Side-chain replacements in a minibinder for a bacterial STAS/SEC14 domain-containing protein

A tryptophan, its broad ring projecting from a helix beside an alanine and a loop histidine, is the landmark of this site on a bacterial STAS/SEC14 domain-containing protein. The site is mostly helical, and the binder facing it is a three-helix design of 79 residues.

Target sequence: MFKFIDGLPQDVLAVEATGKVTHEDYKSTLIPKAEAMMSNGPIKMLYVVGKEFTGFEVGALWDDSMFGLKHWHDFSHIAVVTDHAWLQATVGMLRPFFHGDVRVFPVAELPAAKRWVTDLGT

Starting binder sequence: NVLSPEERRRMRGEVTKFLELLSAEMPLSKEEYLRLVEIARDGIAFVRRESSSEDAKVLVEFLEIYIEVVEEYVERNFQ

Backbone model:
Amino acid sequence: MFKFIDGLPQDVLAVEATGKVTHEDYKSTLIPKAEAMMSNGPIKMLYVVGKEFTGFEVGALWDDSMFGLKHWHDFSHIAVVTDHAWLQATVGMLRPFFHGDVRVFPVAELPAAKRWVTDLGT
Amino acid sequence: NVLSPEERRRMRGEVTKFLELLSAEMPLSKEEYLRLVEIARDGIAFVRRESSSEDAKVLVEFLEIYIEVVEEYVERNFQ
């Protein structure tokens, strides 16, 4: 499931993935929020995958892939906060295809990730 | 081909590393790996319908490499 992270500017979509992330989590929660925010221009993303995360439902991987392709140009910055090596590798593989800035932060550096997505255009 | 041979080798290595890390941390069934392949195939079809840009061609080449490496992984590790 996704838990929204408060205290960030209105153009920052900030979420923490907890437990198993499902198709319904993307369909009913993340995607509608993101698309509503994108109506005002490109947005930033703070995506936290910490110790409470246990995995993805395969249907959620489909939703994530199609959402990313549909909105290829709608993200100006993406901060991925995780200690999971396979997620770090995923970001590394996909970074060259992204028009904006994508960065990976260890969980211990969550405050730095928050600063980076709010300290815009730098 | 828009990717150089060096870039293709690097991307293969990155996909291989991703699969090794994924399988160690979050093992999937054969069917789940094959679904990742189908997702990538649908992604190729989508990108080709929506764009003919050079960036889109690079993404398609990457997705083709991804499919190839995942299918090789499935053949080596599942019957």
């Amino acid at each position: 499931m996704f838990k929204f992270i408060d205290g960030l500017p209105q153009d920052v979509l900030a979420v923490e993935a907890t437990g198993k992330v499902t198709h319904e989590d993307y369909k009913s929660t993340l995607i509608p929020k993101a698309e509503a925010m994108m109506s005002n221009g490109p947005i930033k993303m703070l995506y936290v995958v910490g110790k409470e995360f246990t995995g993805f439902e395969v249907g959620a991987l489909w939703d994530d892939s199609m959402f990313g392709l549909k909105h290829w140009h709608d993200f100006s910055h993406i901060a991925v906060v995780t200690d999971h090596a396979w997620l770090q590798a995923t970001v590394g593989m996909l970074r060259p295809f992204f028009h904006g800035d994508v960065r990976v932060f260890p969980v211990a550096e969550l405050p730095a990730a928050k600063r980076w997505v709010t300290d815009l255009g730098t | 081909n828009v990717l150089s041979p060096e870039e293709r080798r690097r991307m293969r290595g990155e996909v291989t590393k991703f699969l090794e890390l994924l399988s160690a941390e979050m093992p999937l069934s054969k069917e789940e790996y094959l679904r990742l392949v189908e997702i990538a195939r649908d992604g190729i079809a989508f990108v080709r319908r929506e764009s003919s840009s050079e960036d889109a061609k690079v993404l398609v080449e990457f997705l083709e490499i991804y499919i190839e490496v995942v299918e090789e992984y499935v053949e080596r590790n599942f019957q």

That tryptophan is the target's Trp86. Binder helix 1 runs past it and target Met93, helix 2 follows the target from Val58 to Lys70, and helix 3 lies by target Phe97. All structures and outcomes here come from computer prediction, with no laboratory measurement behind them. Every replacement is in the binder, and each mutant is compared with the parent, the best design up to that point.

1. What happens when p.Leu21Glu, p.Gly43Asn and p.Ser52Asp are combined? They are expected to reduce affinity greatly. In the parent, Leu21 on helix 1 rests against target Ala85 and Trp86, Gly43 on helix 2 grazes target Leu69, and loop residue Ser52 has no lasting contact. The mutant cannot be placed reliably on the target. A charge at the nonpolar Leu21 contact may be costly, but the three effects cannot be separated.

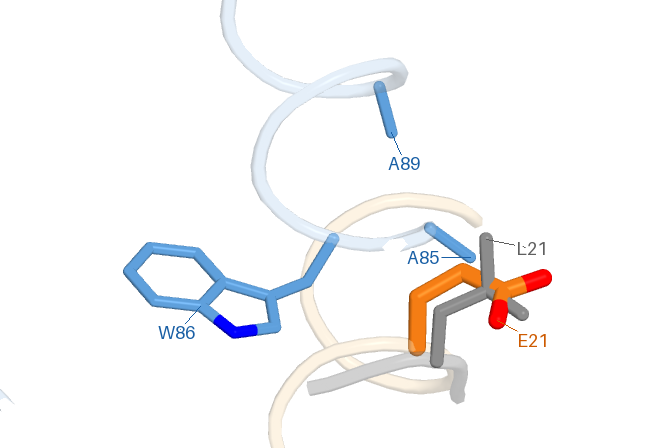
Binder p.Leu21Glu, with the old side chain in gray, the new one in orange, and target Ala85, Trp86 and Ala89 in blue. Here and below, any dashes link polar atoms that lie close in one sampled model; a bond that most other predictions lack is treated as absent in the text.

2. How does helix 1 respond to p.Arg10Glu, p.Val15Ile and p.Leu21Glu? Reduced affinity is expected, and the binding arrangement is uncertain. Binder Arg10 has no regular partner on the target, while Val15 lies against target Met93. Isoleucine keeps that side chain nonpolar, so the glutamate facing target Ala85 and Trp86 is the likelier cause.

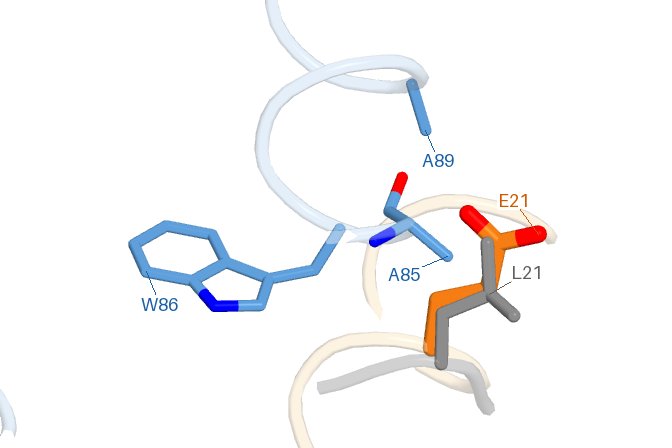
Binder p.Leu21Glu beside target Ala85, Trp86 and Ala89.

3. What follows from p.Leu21Tyr, p.Glu25Asp and p.Glu32Lys? This set is expected to reduce affinity sharply. Besides the Leu21 contact, the parent sets Glu25 of helix 1 against target His84 and Trp86, and Glu32 of helix 2 against target Val58. A bulkier ring, a shorter acid or a reversed charge could each disturb the fit, and no dependable structure shows which does.

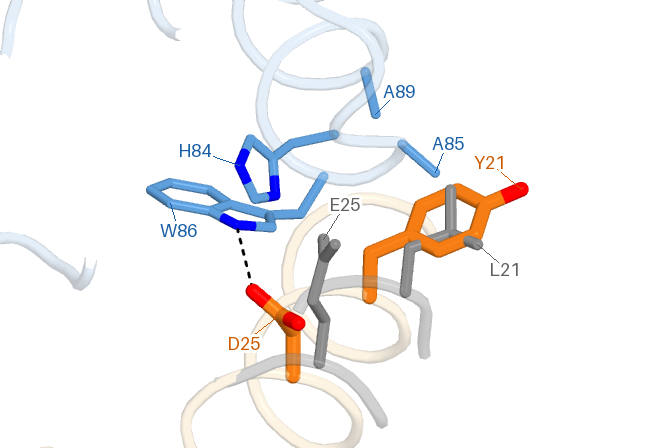
Binder p.Glu25Asp and p.Leu21Tyr with target His84, Ala85, Trp86 and Ala89.

4. What do two tyrosines, p.Glu25Tyr and p.Gly43Tyr, do? A large reduction in affinity is expected. One replaces the acid beside target His84 and Trp86, and the other puts a rigid ring where glycine just reaches target Leu69. Either may fit poorly, though the mutant's placement is too uncertain to tell.

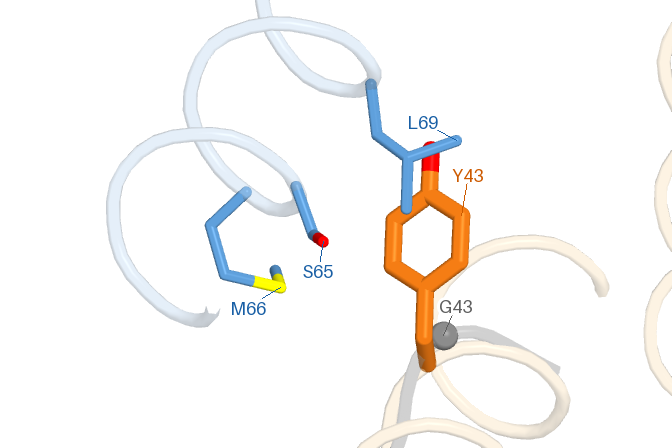
Binder p.Gly43Tyr, overlaid on the parent's pose, with target Ser65, Met66 and Leu69.

5. How does exchanging two acids through p.Glu25Leu and p.Asp42Val turn out? The exchange is expected to reduce affinity substantially. In the parent, Glu25 meets target His84 and Trp86, and Asp42 on helix 2 meets target Trp62. Those rings can form hydrogen bonds as well as nonpolar contacts, so losing a polar neighbor may matter, but the new contacts are unresolved.

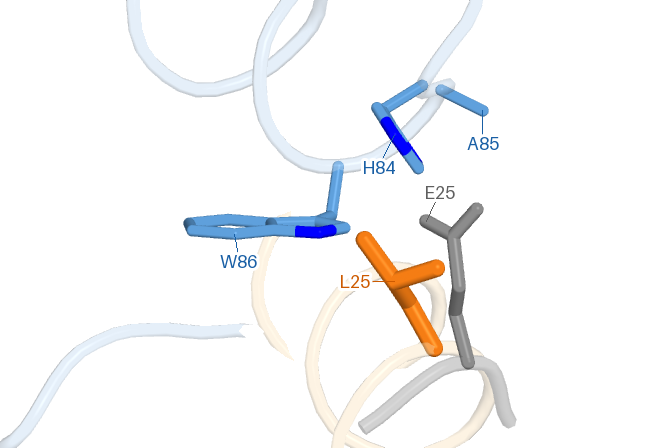
Binder p.Glu25Leu, overlaid on the parent's pose, with target His84, Ala85 and Trp86.

6. What is the effect of p.Met26Glu with p.Asp55Gly? Predicted affinity is greatly reduced, and the starting design remains the parent. Its Met26 reaches from a loop to target Gly55 and Trp86, whereas its Asp55 on helix 3 only skims target His99. No clear binding mode emerges, perhaps because a carboxylate replaces a flexible nonpolar chain against the tryptophan.

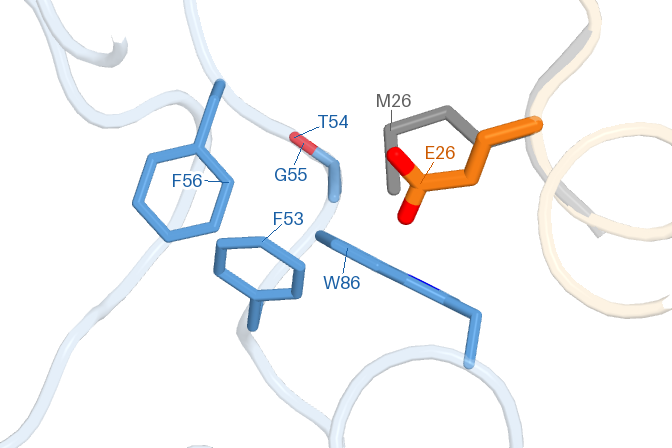
Binder p.Met26Glu, overlaid on the parent's pose, near target Gly55, Phe56 and Trp86.

7. Where do p.Asp42Ala, p.Gly43Met and p.Phe62Gly lead? Together they are expected to enhance affinity greatly, and this mutant becomes the parent. Binder Met43 lies against target Ser65 and Leu69, where glycine hardly reached the leucine. Binder position 42 trades target Trp62 for a light touch on Met66, while position 62 on helix 3 gives up target Met93 and Leu94 and only brushes Phe97. Elsewhere, binder Glu25 gains a hydrogen bond to the backbone of target Trp86, and binder Tyr66 meets target Met93. Methionine filling a gap is a plausible explanation, although it is not tested alone.

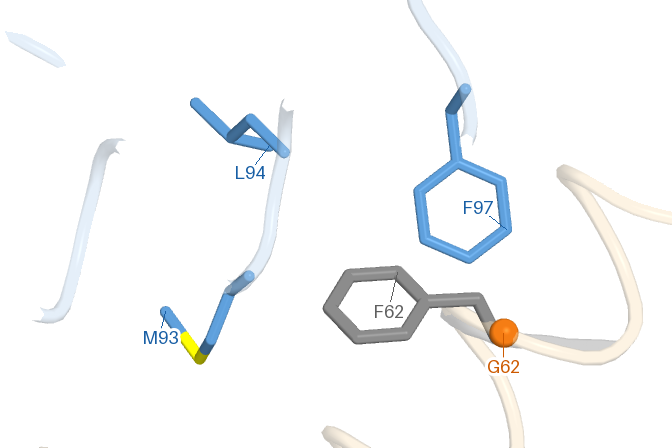
Binder p.Phe62Gly with target Met93, Leu94 and Phe97.

8. How do p.Gly13Ala, p.Leu21Glu and p.Phe46Val affect this parent? They are expected to reduce affinity markedly, leaving no trustworthy complex. Binder Gly13 on helix 1 makes no consistent contact, but Phe46 on helix 2 spans target Met66, Leu69 and Lys70. Valine probably covers less of that surface, and glutamate again replaces the leucine facing target Ala85 and Trp86.

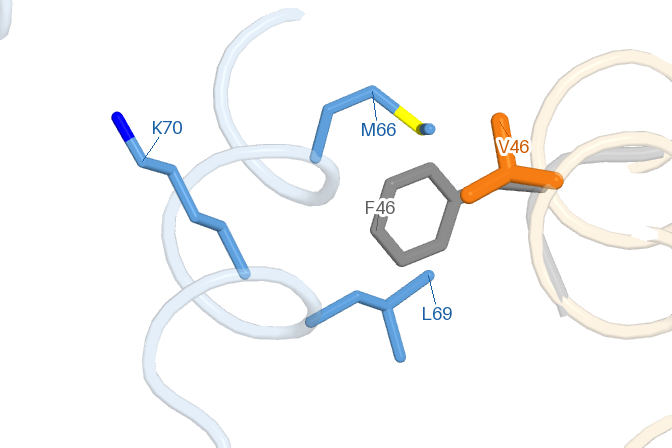
Binder p.Phe46Val, overlaid on the parent's pose, with target Met66, Leu69 and Lys70.

9. What comes of p.Glu14Trp, p.Leu22Tyr and p.Glu32Ile? Much lower affinity is expected. The parent's Glu14 and Glu32 only graze target Met93 and Val58, respectively, while its Leu22 on helix 1 sits against target Trp86. The larger rings may crowd that helix's contacts, but the mutant has no reliable orientation in which to check this.

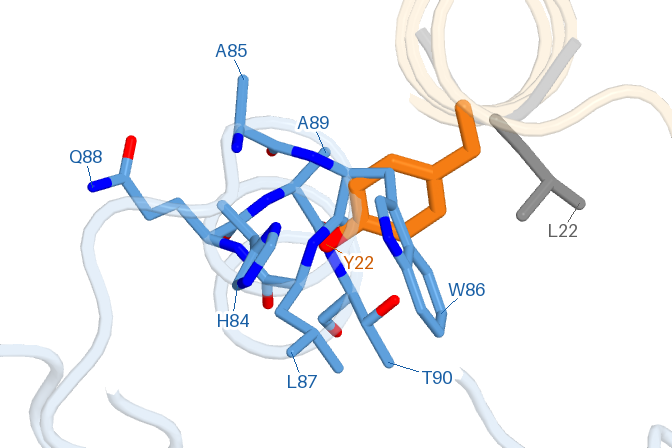
Binder p.Leu22Tyr, overlaid on the parent's pose, with target residues His84 through Thr90.

10. What does p.Leu21Lys do by itself? This single replacement is expected to reduce affinity severely. Leucine offers target Ala85 and Trp86 a branched hydrocarbon surface, whereas lysine is unbranched and ends in a charge that prefers water. Although the new contacts are unknown, the result suggests that this patch needs a compact nonpolar partner.

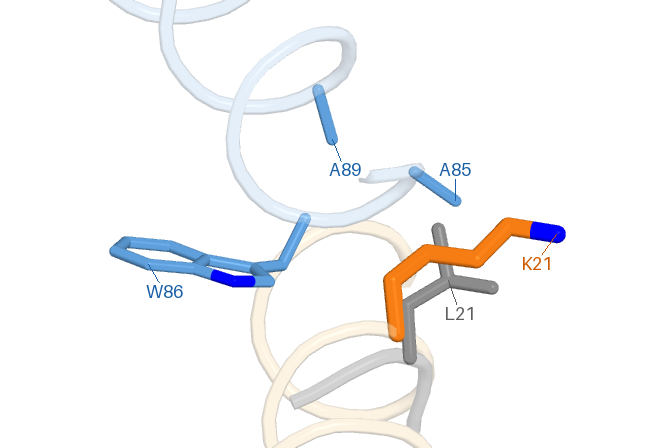
Binder p.Leu21Lys beside target Ala85, Trp86 and Ala89.

11. How does p.Leu22Arg fare alone? A steep reduction in affinity is expected, with no well-defined complex. The parent's leucine lies against target Trp86. Arginine can stack on tryptophan in some settings, but here its length and charge appear to be a poor substitute for leucine's fit.

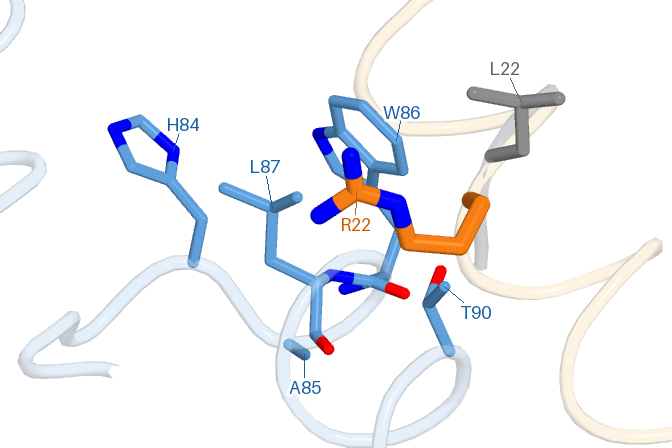
Binder p.Leu22Arg, overlaid on the parent's pose, near target Trp86, Leu87 and Thr90.

12. What results from p.Leu22Phe with p.Leu36Ile? The pair is expected to reduce affinity greatly. Binder Leu36 on helix 2 has no persistent target contact, so suspicion falls on the ring introduced beside target Trp86. Shape may matter there as well as hydrophobicity, though the placement is doubtful and isoleucine could also disturb the binder's own fold.

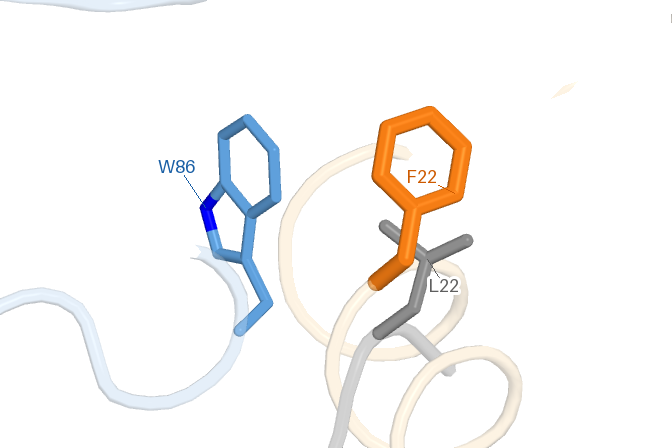
Binder p.Leu22Phe beside target Trp86.

13. What happens with p.Leu21Glu and p.Arg35Ala? Predicted affinity falls far below the parent's, and the binder finds no convincing position. Its Arg35 on helix 2 does not steadily engage the target in this parent. Losing the leucine against target Ala85 and Trp86 is the simpler explanation, consistent with every mutant at position 21.

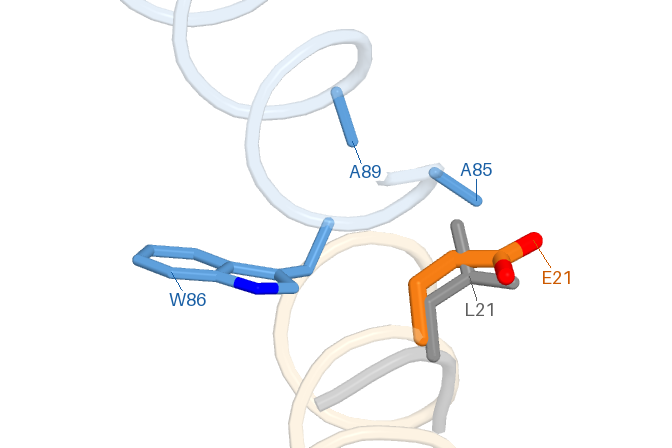
Binder p.Leu21Glu facing target Ala85, Trp86 and Ala89.

14. How does the design respond to p.Leu28Ile and p.Ala42Gly? These replacements are expected to reduce affinity sharply. The parent's loop residue Leu28 has no stable target partner and its Ala42 only brushes target Met66, so the old contacts explain little, and the new ones are uncertain. Glycine's flexibility may loosen binder helix 2.

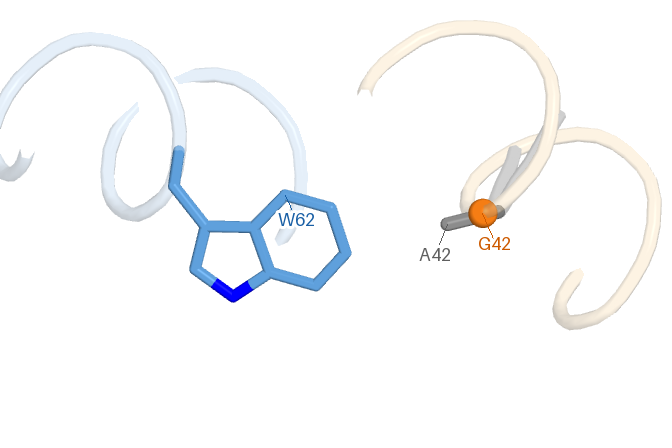
Binder p.Ala42Gly with target Trp62.

15. What does p.Ala42Asp do on its own? It is expected to leave affinity about the same, so the parent keeps alanine. Aspartate exchanges a faint contact with target Met66 for a hydrogen bond to target Trp62. The cost of drawing a carboxylate partly out of water may offset that bond.

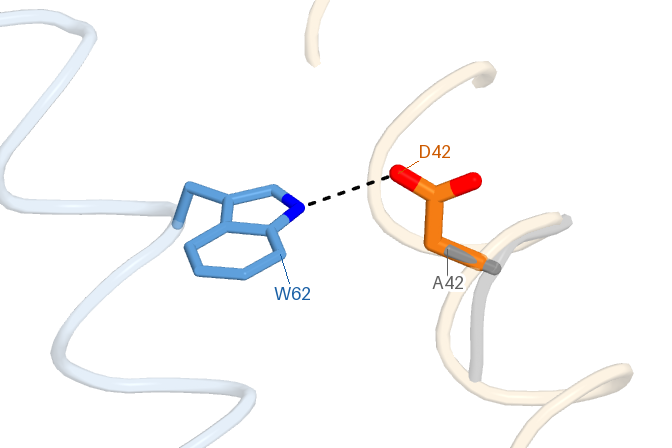
Binder p.Ala42Asp with target Trp62.

16. What is the effect of p.Val58Ala on binder helix 3? Enhanced affinity is expected, and the replacement is carried forward. Both valine and alanine rest against target Phe97, so the contacts do not explain the gain. Alanine's greater tendency to form a helix may contribute.

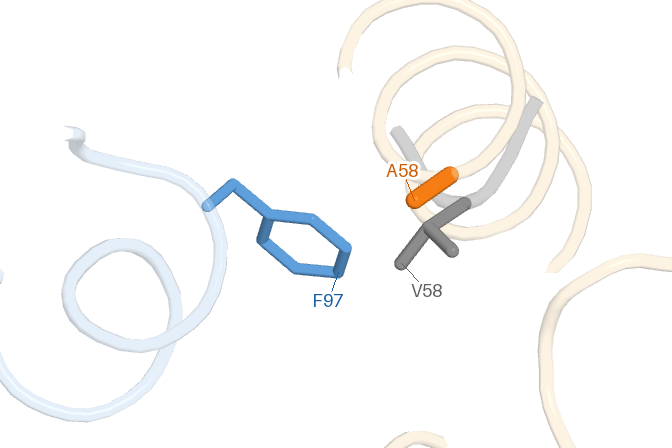
Binder p.Val58Ala beside target Phe97.

17. Where does combining p.Ala42Asp with p.Gly62Phe lead? The combination is expected to enhance affinity and becomes the parent. Binder Ala42, by now lying against target Trp62, gives way to an aspartate that hydrogen-bonds to it. Binder Phe62 covers target Met93, Leu94 and Phe97, where glycine only skimmed the last. Binder Glu32 gains contact with target Val58, while binder Phe18 and Tyr66 lose target Thr90 and Met93, respectively. Since aspartate alone makes little difference in mutant 15, the ring probably supplies the gain.

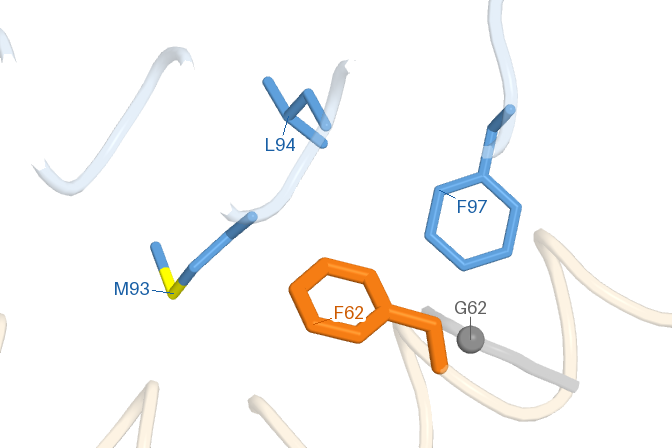
Binder p.Gly62Phe with target Met93, Leu94 and Phe97.

18. How does p.Asp55Gly fare alone? Expected affinity is essentially unchanged, and the parent is retained. Binder Asp55 has no lasting contact here, while glycine grazes target Phe97 and binder Glu25 gains a hydrogen bond to target His84. This tolerance suggests that p.Met26Glu causes the loss in mutant 6, although the parents differ.

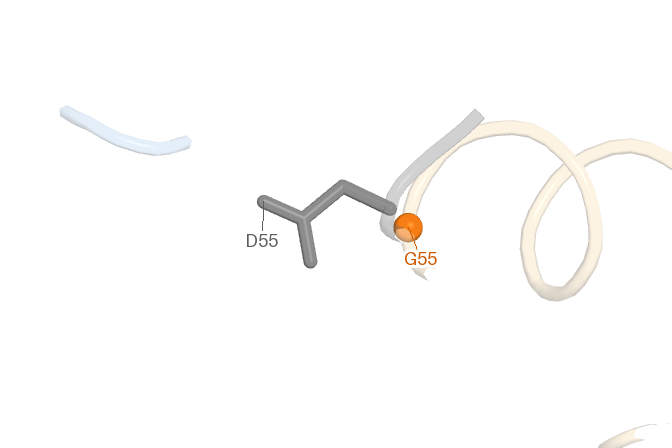
A close-up of binder p.Asp55Gly.

The best design overall is mutant 17, which has a confidently modelled interface and far higher predicted affinity than the start. With Asp42 and Phe62 restored, it differs from the starting binder only by p.Gly43Met and p.Val58Ala.

Final binder sequence: NVLSPEERRRMRGEVTKFLELLSAEMPLSKEEYLRLVEIARDMIAFVRRESSSEDAKALVEFLEIYIEVVEEYVERNFQ

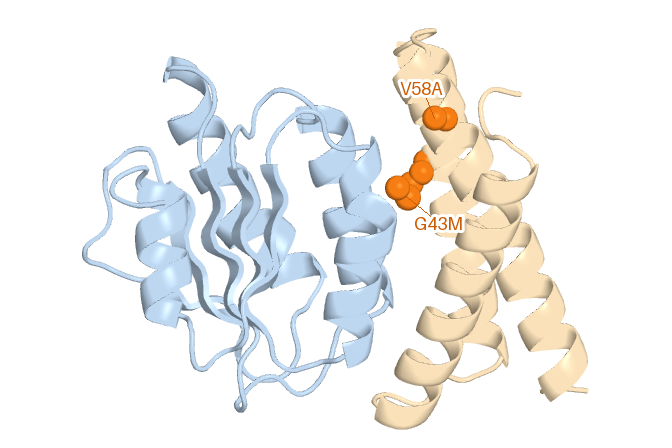
The final complex, with the target in pale blue, the binder in pale orange, and the side chains from p.Gly43Met and p.Val58Ala as orange spheres.

Against this target, the predictions favor a closely fitted nonpolar surface with a few polar contacts. Around target Trp86 they favor binder Leu21, Leu22 and probably Met26, with Glu25 hydrogen-bonding to the backbone of target Ala85 and Trp86. On binder helix 2, flexible Met43 appears to suit target Ser65 and Leu69, alongside aromatic Phe46 over target Met66, Leu69 and Lys70. Binder Ile39 and Val47 extend that surface but are untested, and position 42 accepts aspartate or alanine. At target Met93, Leu94 and Phe97, the predictions favor a ring at binder position 62 and a small alanine nearby at 58, with nonpolar binder Met11, Val15, Phe18 and Leu59 completing the patch.

The clearest thing to avoid is a charged replacement for binder Leu21 or Leu22. The predictions also disfavor mutants with aromatic rings at those positions, replacements for Glu25, glutamate at 26, glycine at 42, asparagine or tyrosine at 43, or valine at 46, though each of these appears only alongside other changes.